# Editing a minibinder against a DUF892 family protein

The target is a DUF892 family protein from Actinomycetes.

Target sequence: MRYQEVEKAIQQLIDAAGEDELHAFGLATITRLTTADLVDEADEEDLDEDARAALATALETVTTAGAAELRALLDRIDEGTLADGDMDPGLLIVLTALEHWTTFLEEHRRGELYELAIRSLEEVDYRVSAELDDFLAEPEMAAEYARIRQSLTA

Starting binder: LIEAYRRLTPEQQQRFKDWLLEQLEEFGLNPAEDRRALSSGGLKFQAAVSRMRFRFRRRGVRFEEYLERIRQ

Structure prediction before any mutation:
Amino acid sequence: MRYQEVEKAIQQLIDAAGEDELHAFGLATITRLTTADLVDEADEEDLDEDARAALATALETVTTAGAAELRALLDRIDEGTLADGDMDPGLLIVLTALEHWTTFLEEHRRGELYELAIRSLEEVDYRVSAELDDFLAEPEMAAEYARIRQSLTA
Amino acid sequence: LIEAYRRLTPEQQQRFKDWLLEQLEEFGLNPAEDRRALSSGGLKFQAAVSRMRFRFRRRGVRFEEYLERIRQ
């Protein structure tokens, strides 16, 4: 499959999924991304001390925290972002995923979960550099796509 | 990439952003959300650029090459 076909398939699954399936998918996906060891010691170059503390709390509590708690933590992270240069790609993936998950909890827009799914594919692509003509040729990418499909059709 | 972008003049920065949005439309993608994010600063801007880099690469386009041409 080409990536554009994968993108369209995921959009269709998101559009068709029930609310319980959407919530379970989003929770599983944010859990995967926050436990994927994407954040490392380079955080001191990108985030100040308070932002790093807020991030640590967010990572610890993401599966149980409500929207208001997550939003407060994201606000602290944003305030402590040291934006002098390119931010670490792993950190960017985690922070944007947390933003999409939090916004979904706040507004219940299924489009936020579509974006979260794309971030999950981006994370895999960062590691495996998927083929241009066959996005699913790499086993890890095929596995993540299969996980997304199964979760959204369960 | 952000450092290279920041070294551009405001006119060059706007040209780069306009080109990004034009390419999204040529790909058949809706640029509305990305347009809003590109008007933001900090984390939202970096996230949008990272997302677009991924989408462009999946279509065989490396926008870093265009950024380099604007700089000259």

All structures and binding effects described here are computed predictions, not measurements.

1. The first design edits the starting binder, our initial incumbent, with Ala47Pro, Phe54Tyr and Arg58Met. The predicted verdict is strongly destabilizing for binding, and no reliable pose emerges. Originally, Phe54 packs against the target's Tyr3, Ile118, Glu122 and Asp125, while Arg58 forms a salt bridge with that aspartate. Methionine cannot supply the charge, and proline may distort the binder's fourth helix, which holds all three positions.

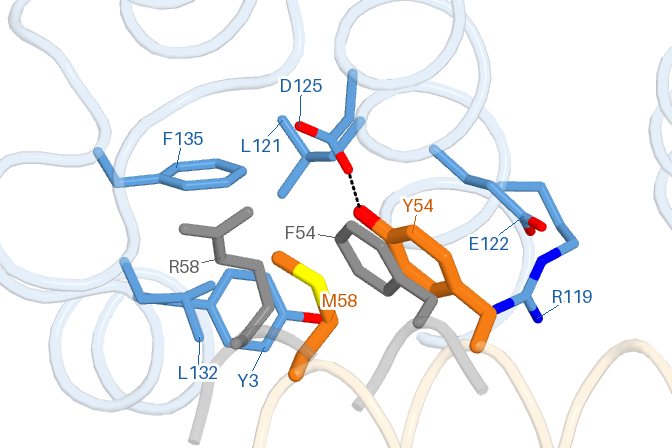
Phe54Tyr and Arg58Met near the target's Tyr3 and Asp125, with old side chains gray, new ones orange and target residues blue. Only one of the repeated predictions is pictured each time, with dashes for its possible hydrogen bonds; a bond that most other predictions lack is treated as absent in the text.

2. Following Lys17Phe, Ala47Glu and Phe54Arg, the target is predicted to be bound far worse than by the incumbent. The binder's placement is uncertain. Lys17 has no steady contact to lose, so likelier causes are the charges replacing Phe54's ring and Ala47, which grazes the target's Leu92 and Thr96.

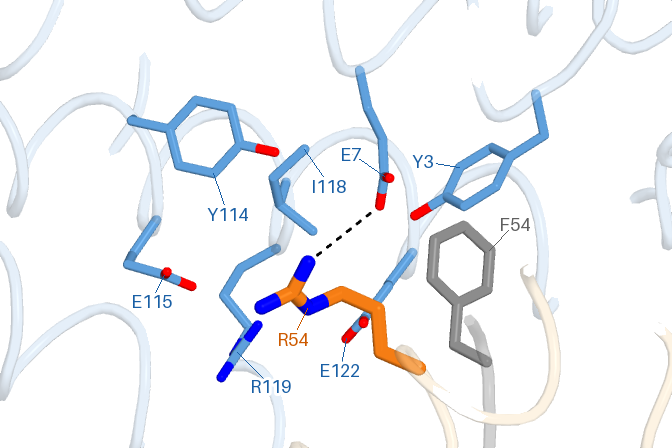
Phe54Arg with the target's Tyr3, Ile118 and Glu122.

3. Ile2Asp, Gln46Met and Arg58Ile are compared with the incumbent, and predicted binding is judged far worse. Without a dependable pose, we reason from the old contacts. Ile2 rests on the target's Gly85 and Asp86, where another aspartate could be repelled. Methionine cannot reproduce Gln46's hydrogen bonds to the target backbone, nor isoleucine Arg58's salt bridge.

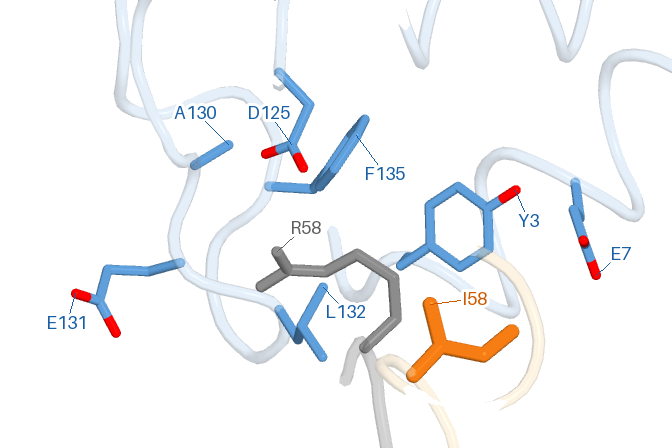
Arg58Ile with the target's Tyr3, Asp125 and Phe135.

4. With Arg6Glu, Phe54Arg and Gly60Arg, the modelled grip loosens sharply, and the complex has no settled arrangement. Arg6 donates hydrogen bonds to the backbone of the target's Ala83 and Asp84. Glutamate cannot, and it brings negative charge to an acidic loop. Phe54's ring is also gone again.

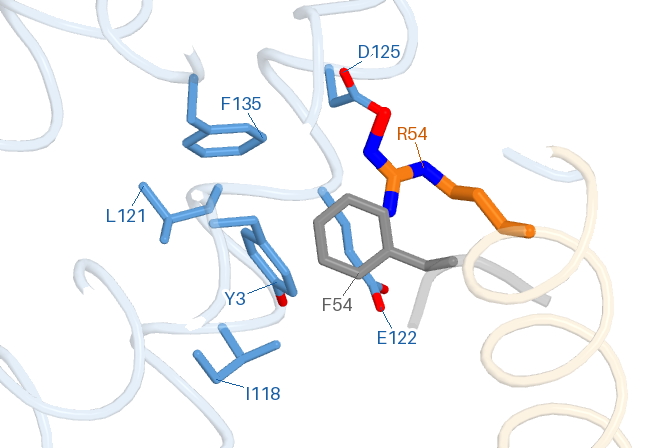
Phe54Arg with the target's Tyr3, Ile118 and Asp125.

5. Arg6Lys, Glu33Arg and Gln46His are expected to strengthen the complex, and this design becomes the incumbent. Glu33, in the binder's third helix, sat near the target's like-charged Glu115. Arg33 instead forms a salt bridge with the target's Glu112 and a hydrogen bond with His100, though it approaches Arg109. Lys6 keeps the bond to the target's Asp84 backbone, and His46 trades backbone bonds for packing on the target's Ala83 and Met87. The charge reversal plausibly helps, but is not tested alone.

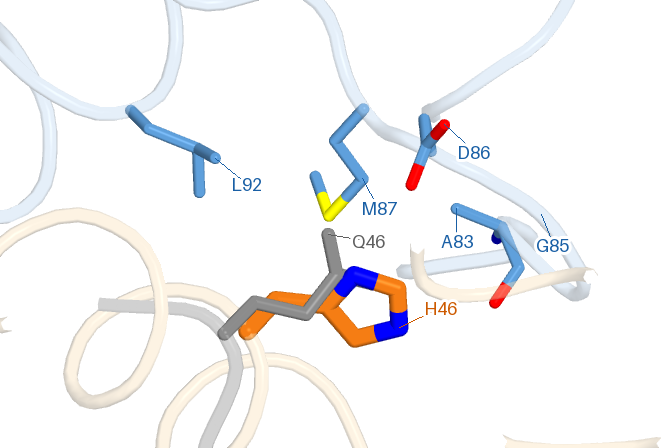
Gln46His with the target's Ala83, Gly85 and Met87.

6. Consider Pro31Val, Ser39Ala and Ala47Gln. Predicted affinity is neither raised nor lowered, so the incumbent stays. Positions 31 and 39 make no steady contact before or after. Gln47 reaches farther than alanine, hydrogen-bonding to the target's Leu95 backbone and packing on Thr96. Possibly offsetting this, binder Lys44 nears the target's Arg71 and binder Leu43 leaves the target's Thr81.

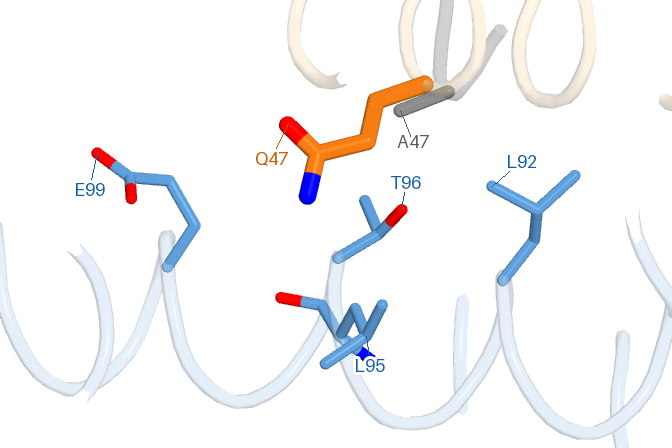
Ala47Gln with the target's Leu95 and Thr96.

7. Leu1Arg, His46Leu and Ala47Asn are predicted to be neutral for binding and are not kept. Leu46 packs much as histidine did, adding the target's Gly85, and Asn47 hydrogen-bonds to the target's Thr96. However, binder positions 1 and 6 lose their bonds to the target's Asp86 and Asp84. Gains and losses may cancel.

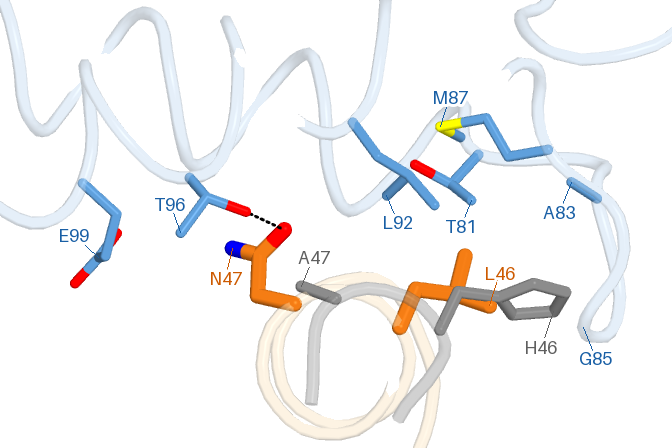
His46Leu and Ala47Asn with the target's Met87 and Thr96.

8. After Arg33Asn, Phe54Met and Arg58His, the target should be bound far less well, according to a prediction that cannot place the binder reliably. The edits remove the arginines paired with the target's Glu112 and Asp125, and swap a flat ring for a flexible chain. Any of these could contribute.

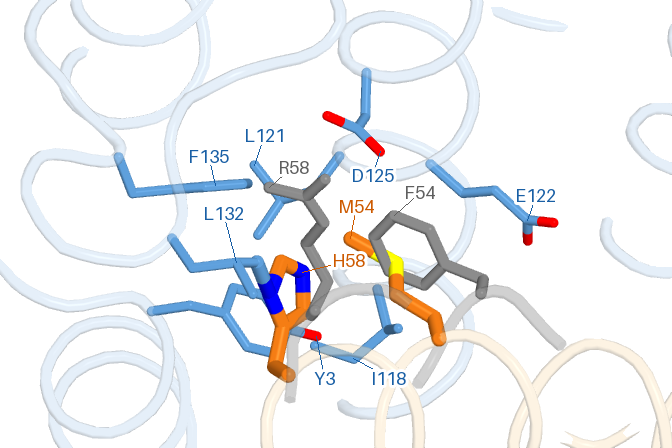
Arg58His and Phe54Met with the target's Tyr3, Asp125 and Phe135.

9. Set against the incumbent, Leu29Met, Leu43Phe and Phe54His give worse computed binding. Met29 loses a glancing contact with the target's Glu7. Phe43 extends leucine's packing to the target's Leu74 and Ile77, but His54 keeps only Glu122 of phenylalanine's four target partners. The loss around this smaller, more polar ring probably outweighs the added packing.

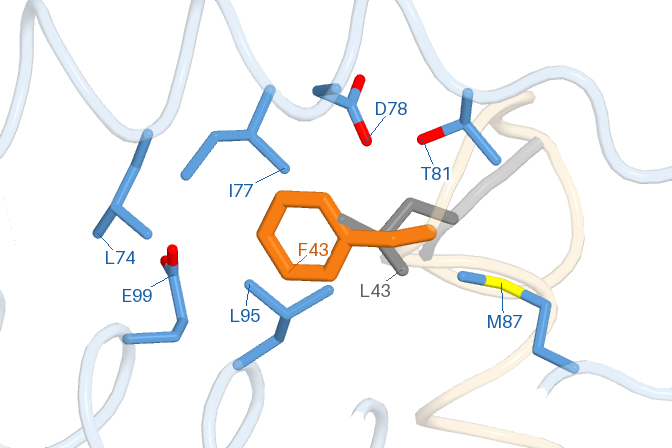
Leu43Phe with the target's Leu74, Ile77, Met87 and Leu95.

10. With Ile2Phe, Ala47Val and Arg51Tyr, the predicted hold is much weaker, and no trustworthy pose results. Tyrosine removes Arg51's like-charge pairing with the target's Arg119, so the old contacts offer no simple explanation. The new shapes may fit poorly, and β-branched valine is less comfortable in a helix than alanine.

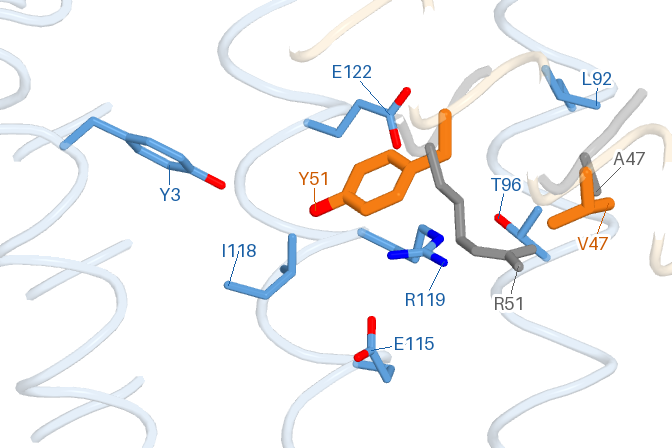
Arg51Tyr and Ala47Val with the target's Thr96 and Arg119.

11. Leu1Glu, Glu3Phe and Lys6Glu are expected to weaken the complex greatly, leaving its geometry unresolved. In the incumbent, this end of the binder lies along the target's Asp84, Gly85 and Asp86. Glutamates at positions 1 and 6 could be repelled there, and the second removes lysine's hydrogen-bond donor.

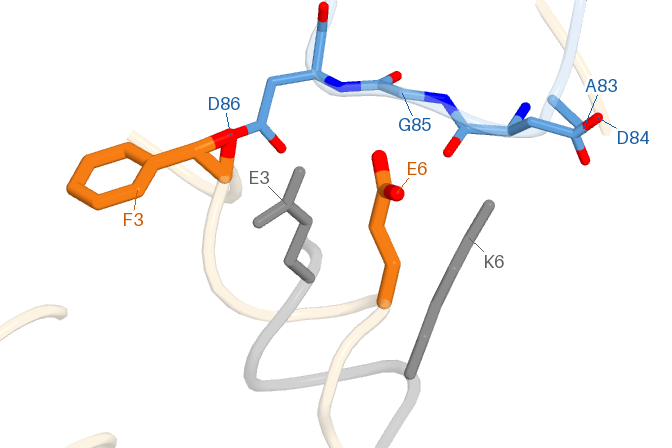
Lys6Glu and Glu3Phe with the target's Asp84, Gly85 and Asp86.

12. Take Arg33Leu, His46Glu and Phe54Arg. Modelled affinity falls far below the incumbent's, with no convincing pose. Leucine cannot pair with the target's Glu112, and glutamate puts a charge where His46 packs on the target's Met87. Arginine at position 54 again accompanies a large loss, although always alongside other edits.

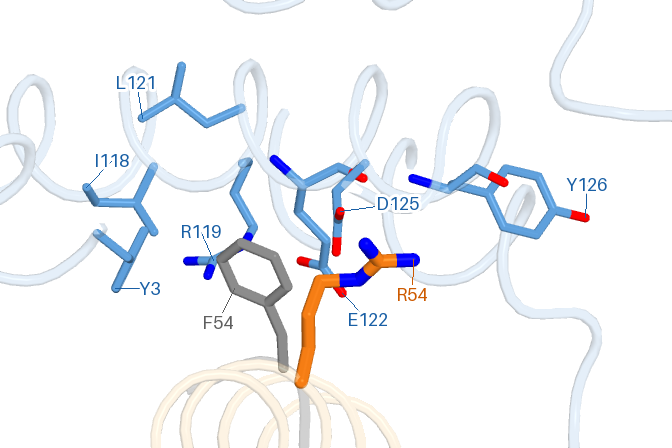
Phe54Arg, laid onto the earlier design's pose, with the target's Tyr3, Ile118 and Glu122.

13. For Leu43Arg, Ser50Glu and Arg58Phe, the computed verdict is strongly destabilizing, and the binding mode is unclear. Leu43 lies against the target's Met87 and Leu95, and Ser50 against its Leu92. Charges probably suit these greasy surfaces poorly. Phe58 might still pack, but cannot form arginine's salt bridge.

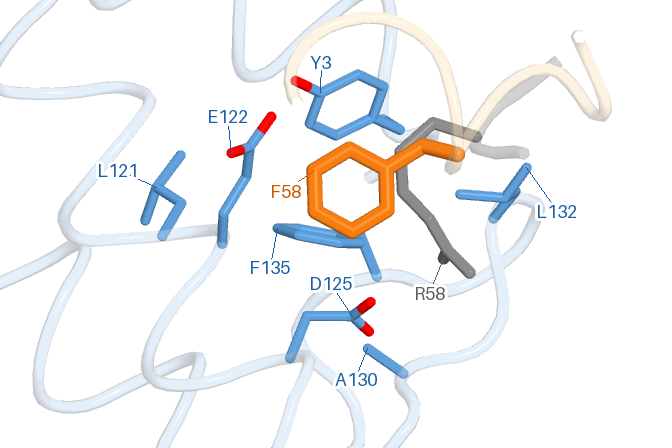
Arg58Phe with the target's Tyr3, Asp125 and Phe135.

14. Following Leu29Tyr, Arg33Asn and Arg51Met, the target is predicted to be bound about as well as by the incumbent, which stays. Tyr29 hydrogen-bonds to the target's Glu7, and Met51 packs on the target's Ile118 and Arg119 without charge repulsion. Asn33 loses arginine's contacts, which therefore seem dispensable when there are gains elsewhere.

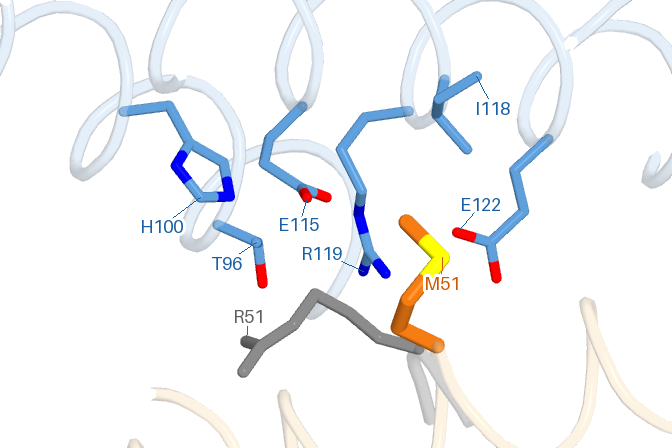
Arg51Met with the target's Ile118 and Arg119.

15. The design with Asp34Glu, Ala47Gln and Tyr66Glu is judged a better binder in the prediction and becomes the incumbent. Gln47 again engages the target's Leu95 backbone and Thr96, while positions 34 and 66 have no steady contact before or after. The same glutamine brought no net gain in design 6, so the contacts do not fully explain this improvement.

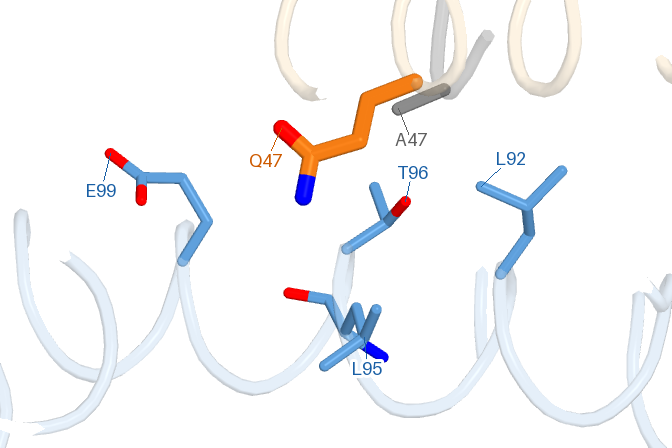
Ala47Gln with the target's Leu92, Leu95 and Thr96.

16. With Glu26Lys, Lys44Ala and Arg57Ser, the modelled grip neither tightens nor loosens, and the edits are set aside. Position 26 stays clear of the target. Ala44 gives up a salt bridge with the target's Glu99 but also escapes its Arg71. Ser57 gives up a bridge to the target's Asp125, perhaps affordable because binder Arg58 still supplies one.

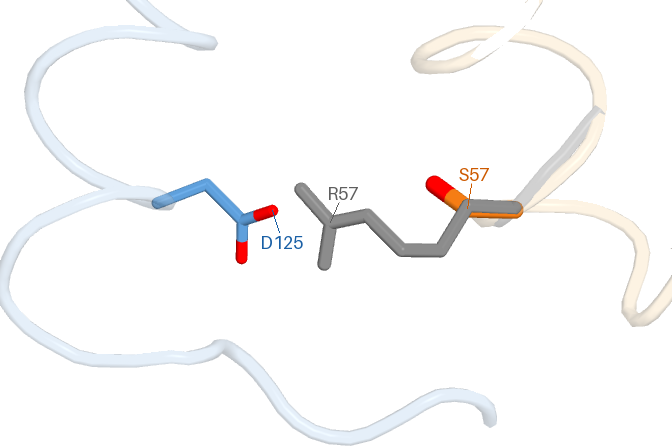
Arg57Ser with the target's Asp125.

17. Arg33Leu, His46Gln and Gln47Ala are expected to weaken the complex substantially. Gln46 recovers hydrogen bonds to the target's Gly85 and Met87 backbone. However, Leu33 loses the bridge to the target's Glu112, and Ala47 loses the bond to its Leu95. Each loss may matter more in combination, since designs 5 and 14 manage with alanine at position 47.

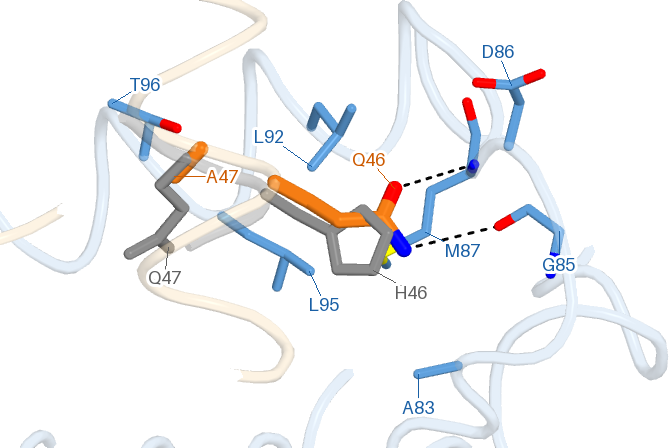
His46Gln and Gln47Ala with the target's Gly85, Met87 and Leu95.

18. Consider His46Arg, Gln47Ala and Arg57Glu. Predicted affinity is lowered relative to the incumbent. Arg46 exchanges packing on the target's Met87 for bonds to its Ala83 and Gly85 backbone. Ala47 again loses glutamine's hydrogen bond, and Glu57 cannot pair with the target's Asp125. Since serine is tolerated at position 57, any harm there may come from the negative charge.

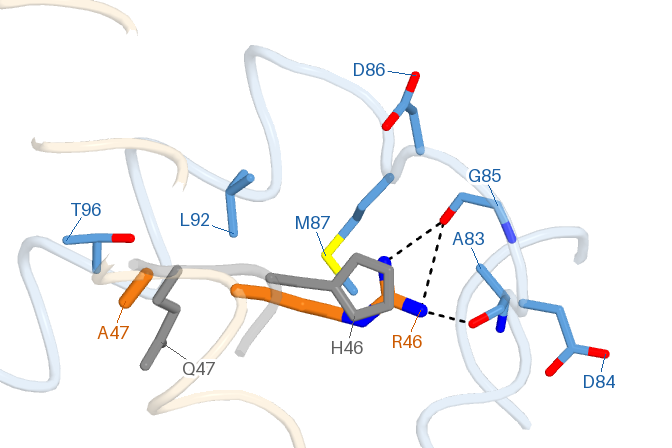
His46Arg and Gln47Ala with the target's Ala83, Gly85 and Thr96.

The best overall is design 15, which carries Arg6Lys, Glu33Arg, Asp34Glu, Gln46His, Ala47Gln and Tyr66Glu. It is predicted to bind far better than the starting binder, with a confidently modelled interface.

Final binder: LIEAYKRLTPEQQQRFKDWLLEQLEEFGLNPARERRALSSGGLKFHQAVSRMRFRFRRRGVRFEEELERIRQ

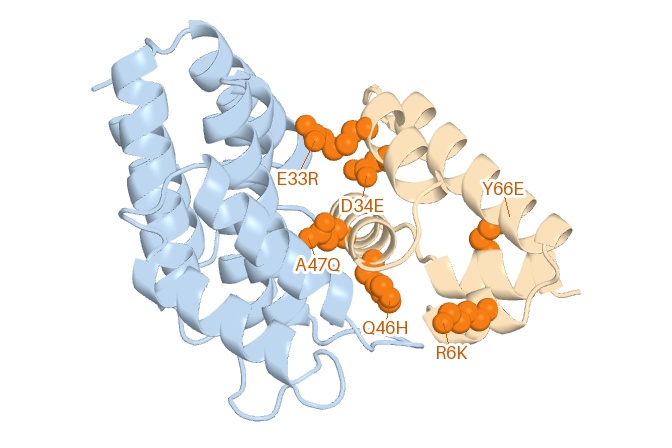
The final complex, with the target pale blue, the binder pale orange and side chains that differ from the start as orange spheres.

The predictions favor a binder whose fourth helix carries most of the interface. They favor phenylalanine at position 54, against the target's Tyr3 and Ile118, and arginine at position 58, pairing with the target's Asp125 and packing on its Phe135. Every design replacing either fares worse, although none changes these positions alone. Binder Arg55 and Arg59 pair with the target's Glu7 and are never varied.

Earlier in that helix, the predictions favor hydrophobic Leu43 against the target's Met87 and Leu95, uncharged residues at positions 46 and 50, and Gln47 reaching the target's backbone. Elsewhere they favor Ile2 and a positive residue at position 6 along the target's acidic loop, with Arg33 near its Glu112. Binder positions 44, 51 and 57 appear more forgiving. They disfavor glutamate or aspartate facing the target's Asp84 and Asp86, charges on its hydrophobic patches, and proline within the binding helix.